# Reading the interface between a minibinder and MazF

The target is the toxin MazF from Lactobacillaceae: MRPMSIYIADIMFDDSIQSKRRPALVVDIYEKYVVVFKITSKYKNKSDNIKQIYYPIKYWKKAGLVKKSYVDVHKTYKVTRGVVFNHPPMGKLELVDVDDLYTFLKNIKKRNK

The starting design is a 79-residue minibinder: MLRVAELDGITDEEAEEVFREAMRRASGKESFIQDFAYGLGEAARDVASLQKRGASEAEIAVVKDYYNTFYLFLKKRLN

Predicted starting complex, target first:
């Protein structure tokens, strides 16, 4: 398991004990858990402010996703390492998307200063 | 973007230099740089381990793709 891999993971709803299985992008790796961004295909009904924190994946099919998808960078989630990573990944981001996601994150940080 | 063949000639010395420079620059400010530098080193060790075990070319190619992605990302950022 490596940075920029995409796994199906159970991600809890904000303010809820319920969770939903969805693609997750691995961004940091610890001994017992990983830190991920949520990946979603639900974009067009979001406000413009929310759309500004959704990175549109360019090569989503090559990354293993079945439809146009976005990296939701508004927050990170901790996912238990042993439960999620008993299965192979869906794929990984292509280099273009890795470069562009990095730039996207830097631009968001500049706006929030 | 799909220039994988140009990356086949990356030597261990070139990869180590990129790792050392990334760690020097990542002193608490560039979390992606640090994560990718550790990822580069791990991928290199995993390729070596897979080769020693006689793993298939397909298995090794998956790890090499990660290695090349991390190397190219870091090299671009360190220039």
């Amino acid at each position: 398991m490596r940075p920029m891999s995409i796994y199906i993971a159970d991600i809890m709803f904000d303010d809820s004990i319920q969770s939903k299985r969805r693609p997750a992008l691995v961004v940091d790796i610890y001994e017992k858990y990983v830190v991920v961004f949520k990946i979603t295909s639900k974009y067009k009904n979001k406000s413009d402010n929310i759309k500004q924190i959704y990175y549109p994946i360019k090569y989503w099919k090559k990354a293993g996703l079945v439809k146009k998808s976005y990296v939701d960078v508004h927050k990170t989630y901790k996912v238990t390492r042993g439960v999620v990573f008993n299965h192979p990944p869906m794929g990984k981001l292509e280099l273009v998307d890795v470069d562009d996601l990095y730039t996207f994150l830097k631009n968001i940080k500049k706006r929030n200063k | 973007m799909l220039r994988v063949a140009e990356l086949d000639g990356i030597t261990d010395e070139e990869a180590e230099e990129v790792f050392r420079e990334a760690m020097r620059r990542a002193s608490g400010k560039e979390s992606f740089i640090q994560d990718f530098a550790y990822g580069l080193g791990e991928a290199a060790r995993d390729v070596a381990s897979l080769q020693k075990r006689g793993a298939s070319e397909a298995e090794i190619a998956v790890v090499k793709d990660y290695y090349n992605t991390f190397y190219l990302f870091l090299k671009k950022r360190l220039n």

The site on MazF includes its N-terminal residues R2 to S5, a strand bearing V27 to I29, another bearing K92, and a helix that presents L95, V98, D99 and Y102. The binder meets this mix of charged and nonpolar groups mainly with its second and third helices.

None of these binders has been made or tested, so all structures and binding effects are predictions. Each mutant is built on the best design so far and compared with it.

## Around the target's N-terminus and strands

Q: Binder A43, in helix 2, only grazes target R2, while T69, in helix 3, hydrogen-bonds to target K92 and rests on L95. True or false: A43Y with T69W changes binding very little.

A: False; predicted binding deteriorates, and the mutant has no reliable placement on the target. Large rings may crowd the interface, or the threonine's hydrogen bond may be missed, but neither mutation is examined alone.

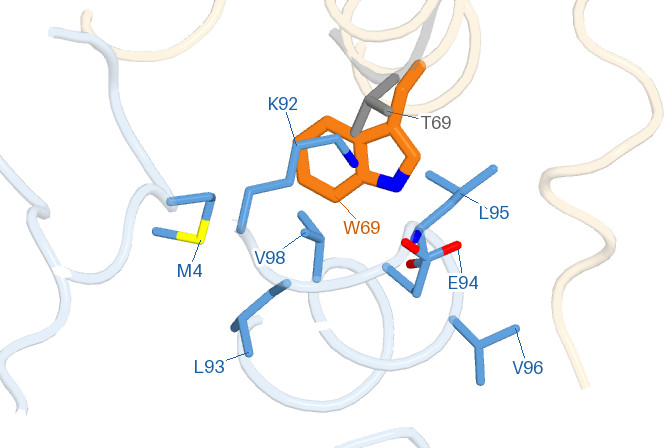
T69W, overlaid on the earlier design's pose near target K92 and L95, with the old side chain gray, the new one orange and target residues blue. These views use one predicted model apiece and draw its polar contacts as dashes; the text counts only contacts that most of the models share.

Q: Binder D35, in helix 2, lies close to another negative charge, target D28. Is the binder improved by D35S?

A: It appears so; predicted binding improves, and D35S is carried forward. S35 hydrogen-bonds to target D28 and the backbone of V27, while binder Y66 gains contact with target S5. The likely benefit is that a small hydrogen-bonding group replaces a repelling charge.

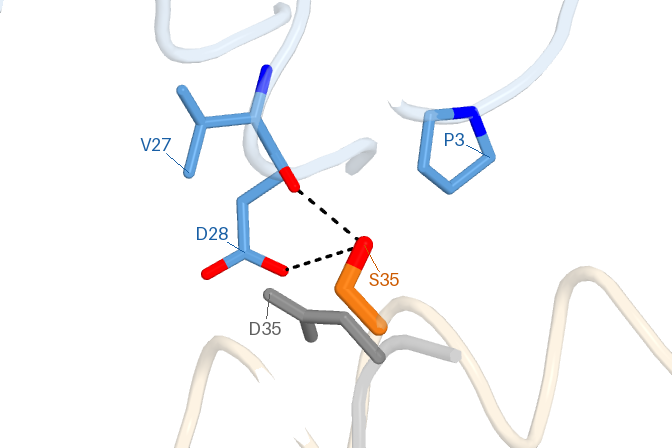
D35S beside target P3, V27 and D28.

Q: A43D puts an acid in place of the binder alanine that brushes target R2. Would you keep this mutant or drop it?

A: Drop it; predicted binding suffers badly, and no convincing complex emerges. A nearby arginine does not guarantee a salt bridge, and this spot may have little room for anything larger than alanine.

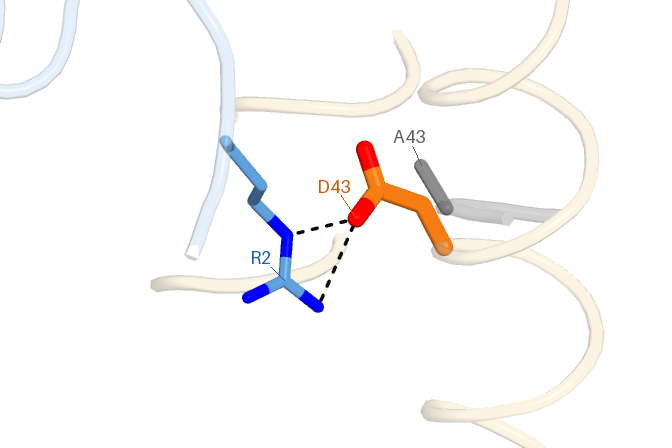
A43D next to target R2.

## Along the target's helix

Q: In binder helix 3, F73 lies against target V98, D99 and Y102, and K76 forms a salt bridge with D99. How should F73Y with K76G rank against the best design so far?

A: Far below it in predicted binding, with no dependable bound position. Glycine gives up the salt bridge and tends to loosen helices, while tyrosine adds a polar group at a largely nonpolar contact. Either could hurt.

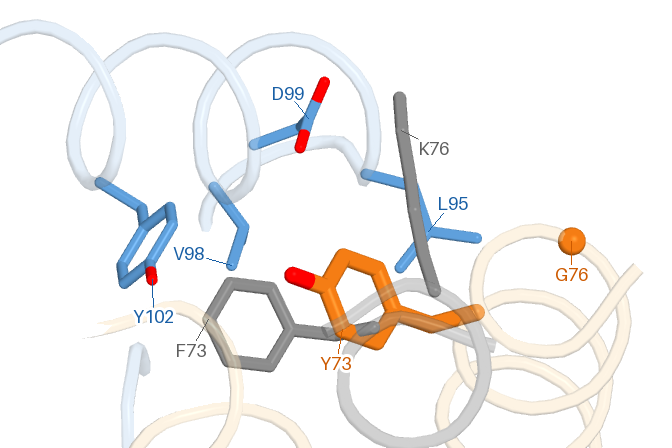
F73Y and K76G opposite target L95, V98, D99 and Y102.

Q: True or false: F73Y alone, which adds a hydroxyl to the binder ring touching target V98, D99 and Y102, changes binding very little.

A: False; computed binding deteriorates sharply, and the placement is uncertain even with K76 present. The hydroxyl may not fit, or may be buried without a hydrogen-bond partner. This mutation could account for the previous loss, leaving the cost of K76G unknown.

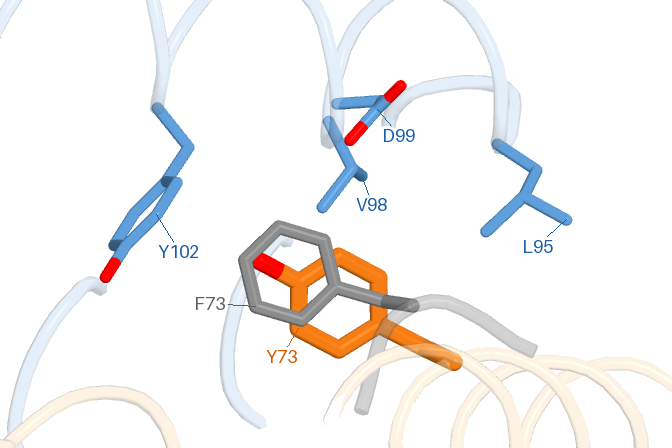
F73Y facing target L95, V98, D99 and Y102.

Q: Binder L72, in helix 3, leans on target L95. Does shortening it through L72V improve the binder?

A: It appears not; predicted binding is about the same, so L72 stays. Valine still reaches L95, although binder F70 loses contact with target R2. A smaller nonpolar side chain seems sufficient here.

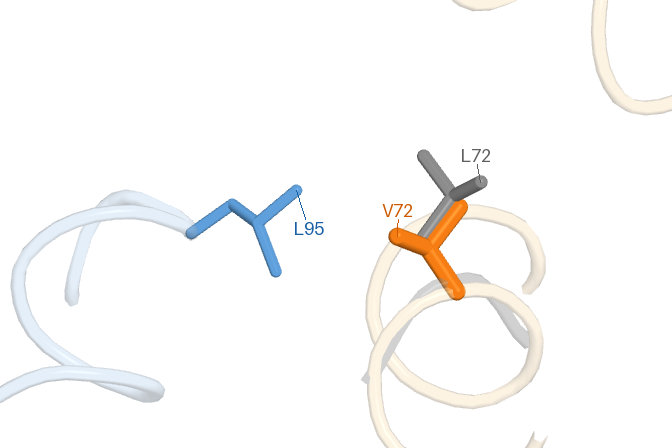
L72V beside target L95.

Q: Binder F36, in helix 2, nestles among target P3, M4 and V98, and L72 touches target L95. Would you keep or drop a mutant with F36V and L72K?

A: Drop it; binding is predicted to suffer greatly, and the model cannot settle on a complex. Valine may underfill the space around F36, and lysine brings charge to a nonpolar contact. Their effects cannot be separated.

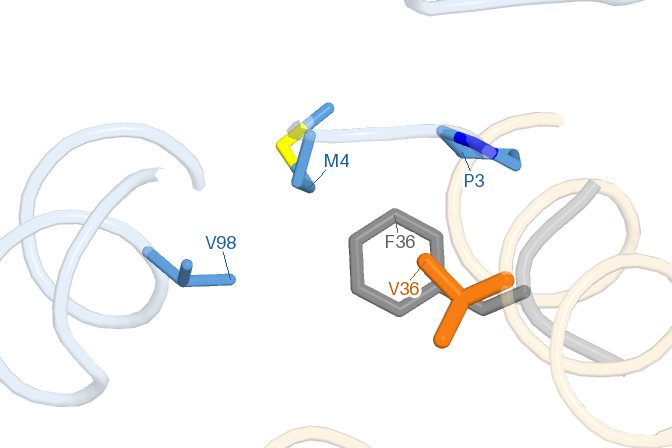
F36V among target P3, M4 and V98.

## Beside target R2 and K92

Q: In binder helix 2, G39 has no lasting contact with the target, and D46 forms a salt bridge with target R2. Where should G39A with D46L rank against the best design so far?

A: Far below it in computed binding, without a trustworthy arrangement of the chains. Leucine cannot pair with the arginine's charge, and an added methyl at position 39 might obstruct close approach. Both explanations remain open.

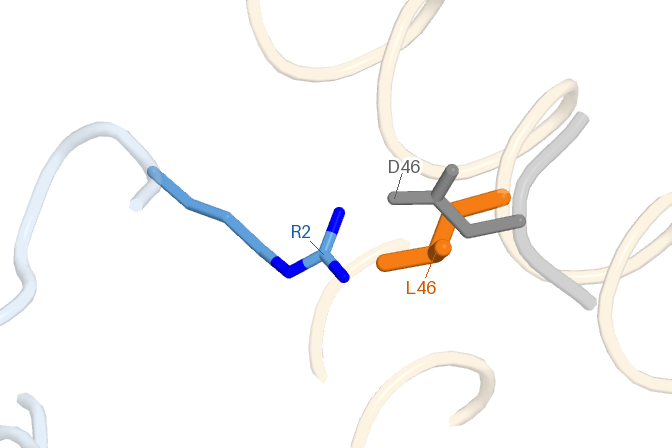
D46L near target R2, overlaid on the earlier design's pose.

Q: In binder helix 3, V63 touches target R2, and Y66 lies against target R2, S5 and K92. True or false: V63E with Y66D makes little difference to binding.

A: False; predicted binding falls steeply, and no clear binding mode remains. Acids might seem suited to arginine and lysine, but those residues also have long hydrocarbon stems. Losing the packing against them plausibly outweighs any attraction gained.

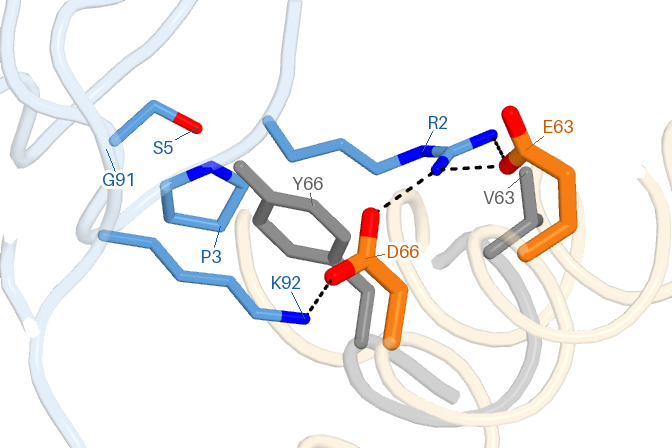
V63E and Y66D near target R2, S5 and K92.

Q: V63G alone removes a binder side chain that rests against target R2. Is the binder improved?

A: It appears not; modelled binding worsens greatly, and the binder's position becomes doubtful. Glycine probably costs both packing and helix stability, since its flexible backbone favors unfolding.

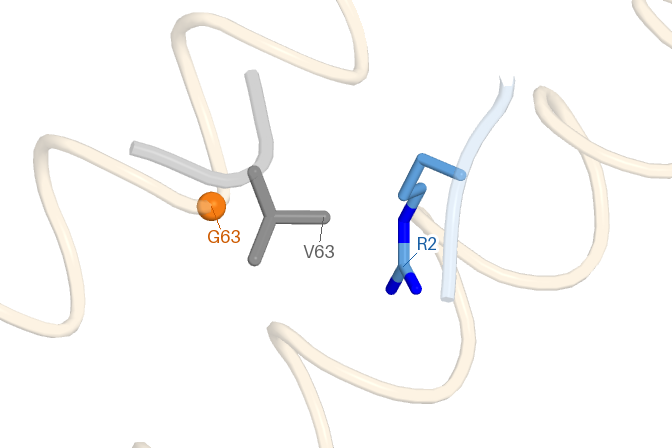
V63G next to target R2.

## Across the strands and their neighbors

Q: Binder S35 hydrogen-bonds to target D28 and the V27 backbone, while F36 contacts target P3, M4 and V98. Would you keep or drop S35A with F36W?

A: Drop it; expected binding suffers heavily, with no credible complex to inspect. Alanine lacks the serine's hydroxyl, and tryptophan may be too bulky for its surroundings. Either or both could be responsible.

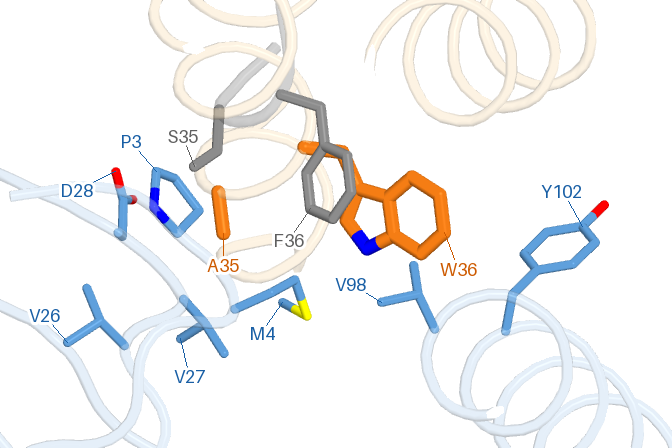
S35A and F36W near target P3, M4, V27, D28 and V98.

Q: Binder D65, in helix 3, sits against target K92 and forms a salt bridge with it, but also lies near the acidic target residue E94. How should D65H rank against the best design so far?

A: Far below it in predicted binding, and its placement is unresolved. Histidine is mostly neutral, so it should ease repulsion from E94. Losing the salt bridge, or accommodating a ring, apparently costs much more.

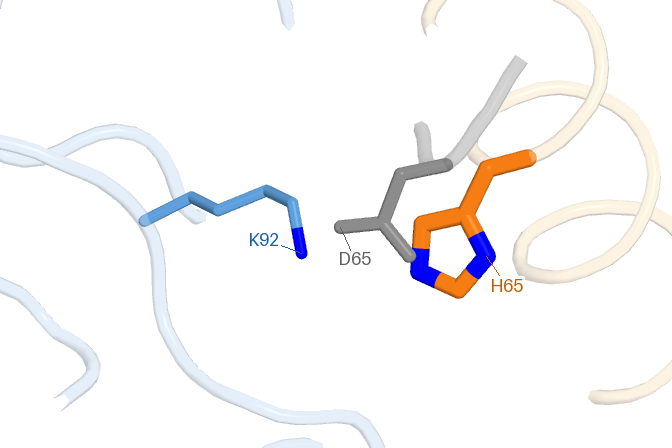
D65H beside target K92.

Q: Binder S35 hydrogen-bonds to target V27 and D28, and K76 pairs with target D99. True or false: S35N with K76E leaves binding nearly unchanged.

A: False; computed binding deteriorates severely, and no firm pose is found. K76E likely turns attraction to D99 into repulsion, though asparagine could also fit poorly in the serine's place.

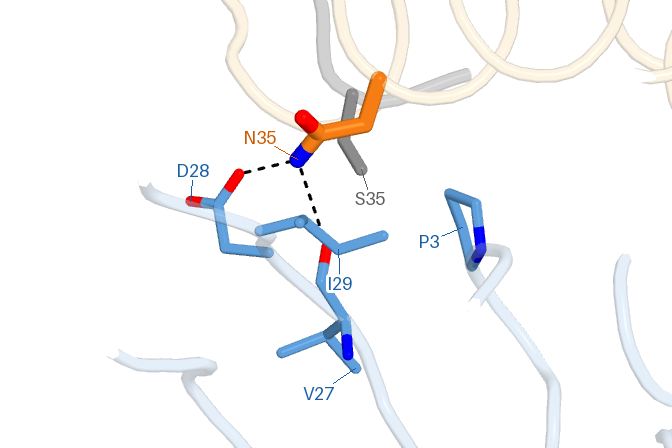
S35N near target P3, V27, D28 and I29.

Q: S35F alone exchanges the binder hydroxyl that bonds to target V27 and D28 for an aromatic ring. Does it improve the binder?

A: It appears not; predicted binding worsens, and the new contacts cannot be read with confidence. Phenylalanine's side chain cannot make the serine's hydrogen bonds and may crowd the strand.

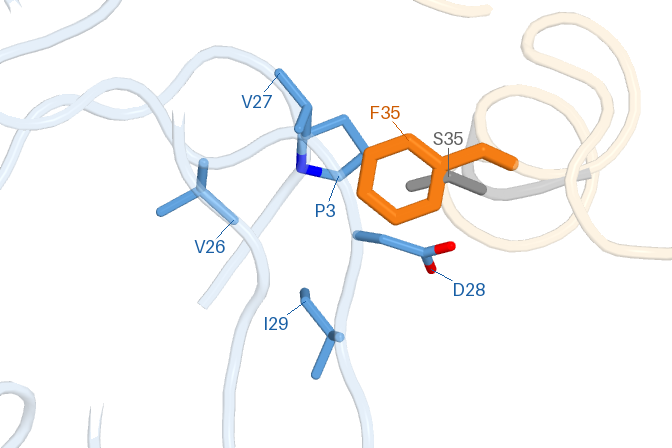
S35F alongside target P3 and V26 to I29.

## From target R2 and P3 to Y102

Q: Binder F36 touches target P3, M4 and V98, while F70, in helix 3, rests on target R2 and P3. Would you keep or drop F36M with F70Y?

A: Keep it; predicted binding improves greatly, and both mutations are carried forward. M36 retains contact with target M4 and V98, and Y70 touches P3 and hydrogen-bonds to its backbone. Binder F32 now reaches target V98, and binder E30 regains the hydrogen bond to target Y102 seen in the starting design.

Flexible methionine may let the surfaces settle together, and the tyrosine hydroxyl finds a partner here. Neither mutation can be credited alone.

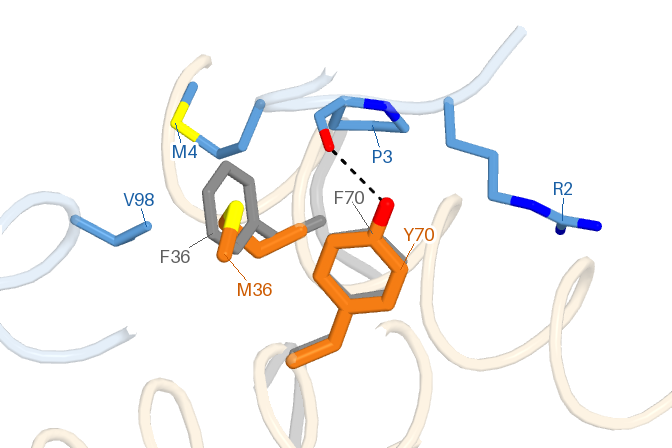
F36M and F70Y with target R2, P3, M4 and V98.

Q: Binder E30, in a loop, hydrogen-bonds to target Y102, and D46 forms a salt bridge with target R2. How should E30D with D46N rank against the best design so far?

A: Far above it in predicted binding, so both are kept. D30 preserves the hydrogen bond and also lies against Y102, while N46 hydrogen-bonds to R2. Binder F32 gains contact with target L101, and binder D65 is no longer close to target E94. A shorter loop side chain may allow a snugger fit, but the contacts do not reveal which mutation matters more.

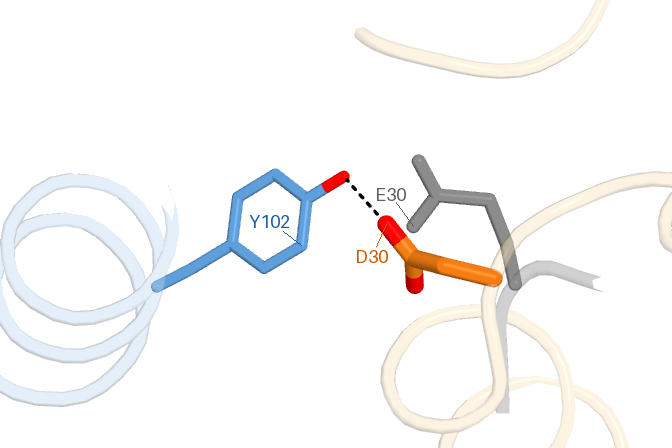
E30D beside target Y102.

## The whole interface

The best design overall carries E30D, D35S, F36M, D46N and F70Y, and is predicted to bind far better than the start.

Its sequence is: MLRVAELDGITDEEAEEVFREAMRRASGKDSFIQSMAYGLGEAARNVASLQKRGASEAEIAVVKDYYNTYYLFLKKRLN

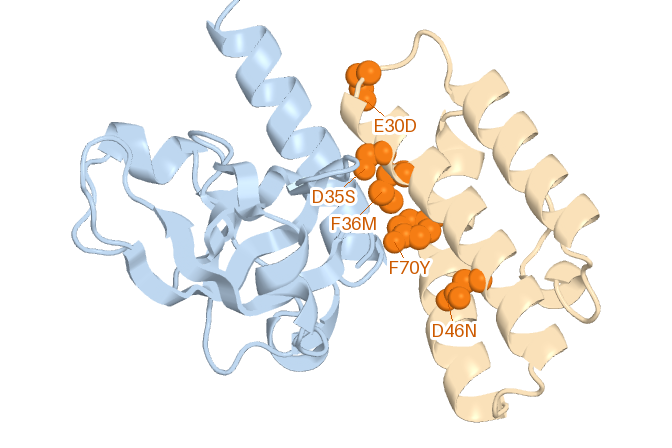
The final complex, with MazF pale blue, the binder pale orange and side chains that differ from the start as orange spheres.

The predictions favor a nonpolar center, with binder F32, M36 and F73 together covering target M4, V98 and Y102. Position 73 prefers phenylalanine to tyrosine, while position 72 accepts leucine or valine against target L95. Methionine at 36 is favored together with tyrosine at 70, whose hydroxyl can reach the target's P3 backbone.

Around that center, they favor compact polar side chains on the binder: serine at 35 by the V27 backbone and, as a pair, aspartate at 30 by Y102 and asparagine at 46 by R2. The favored design also retains V63 and Y66 against target R2, D65 and T69 bonded to target K92, and the positive K76 and R77 facing target D99.

Single mutations argue against aspartate or phenylalanine at binder position 35, aspartate at 43, glycine at 63, histidine at 65 and tyrosine at 73. Valine or tryptophan at 36, leucine at 46, acids at 63 and 66, and loss of the positive charge at 76 also look risky in the predictions, though that evidence comes only from paired mutations.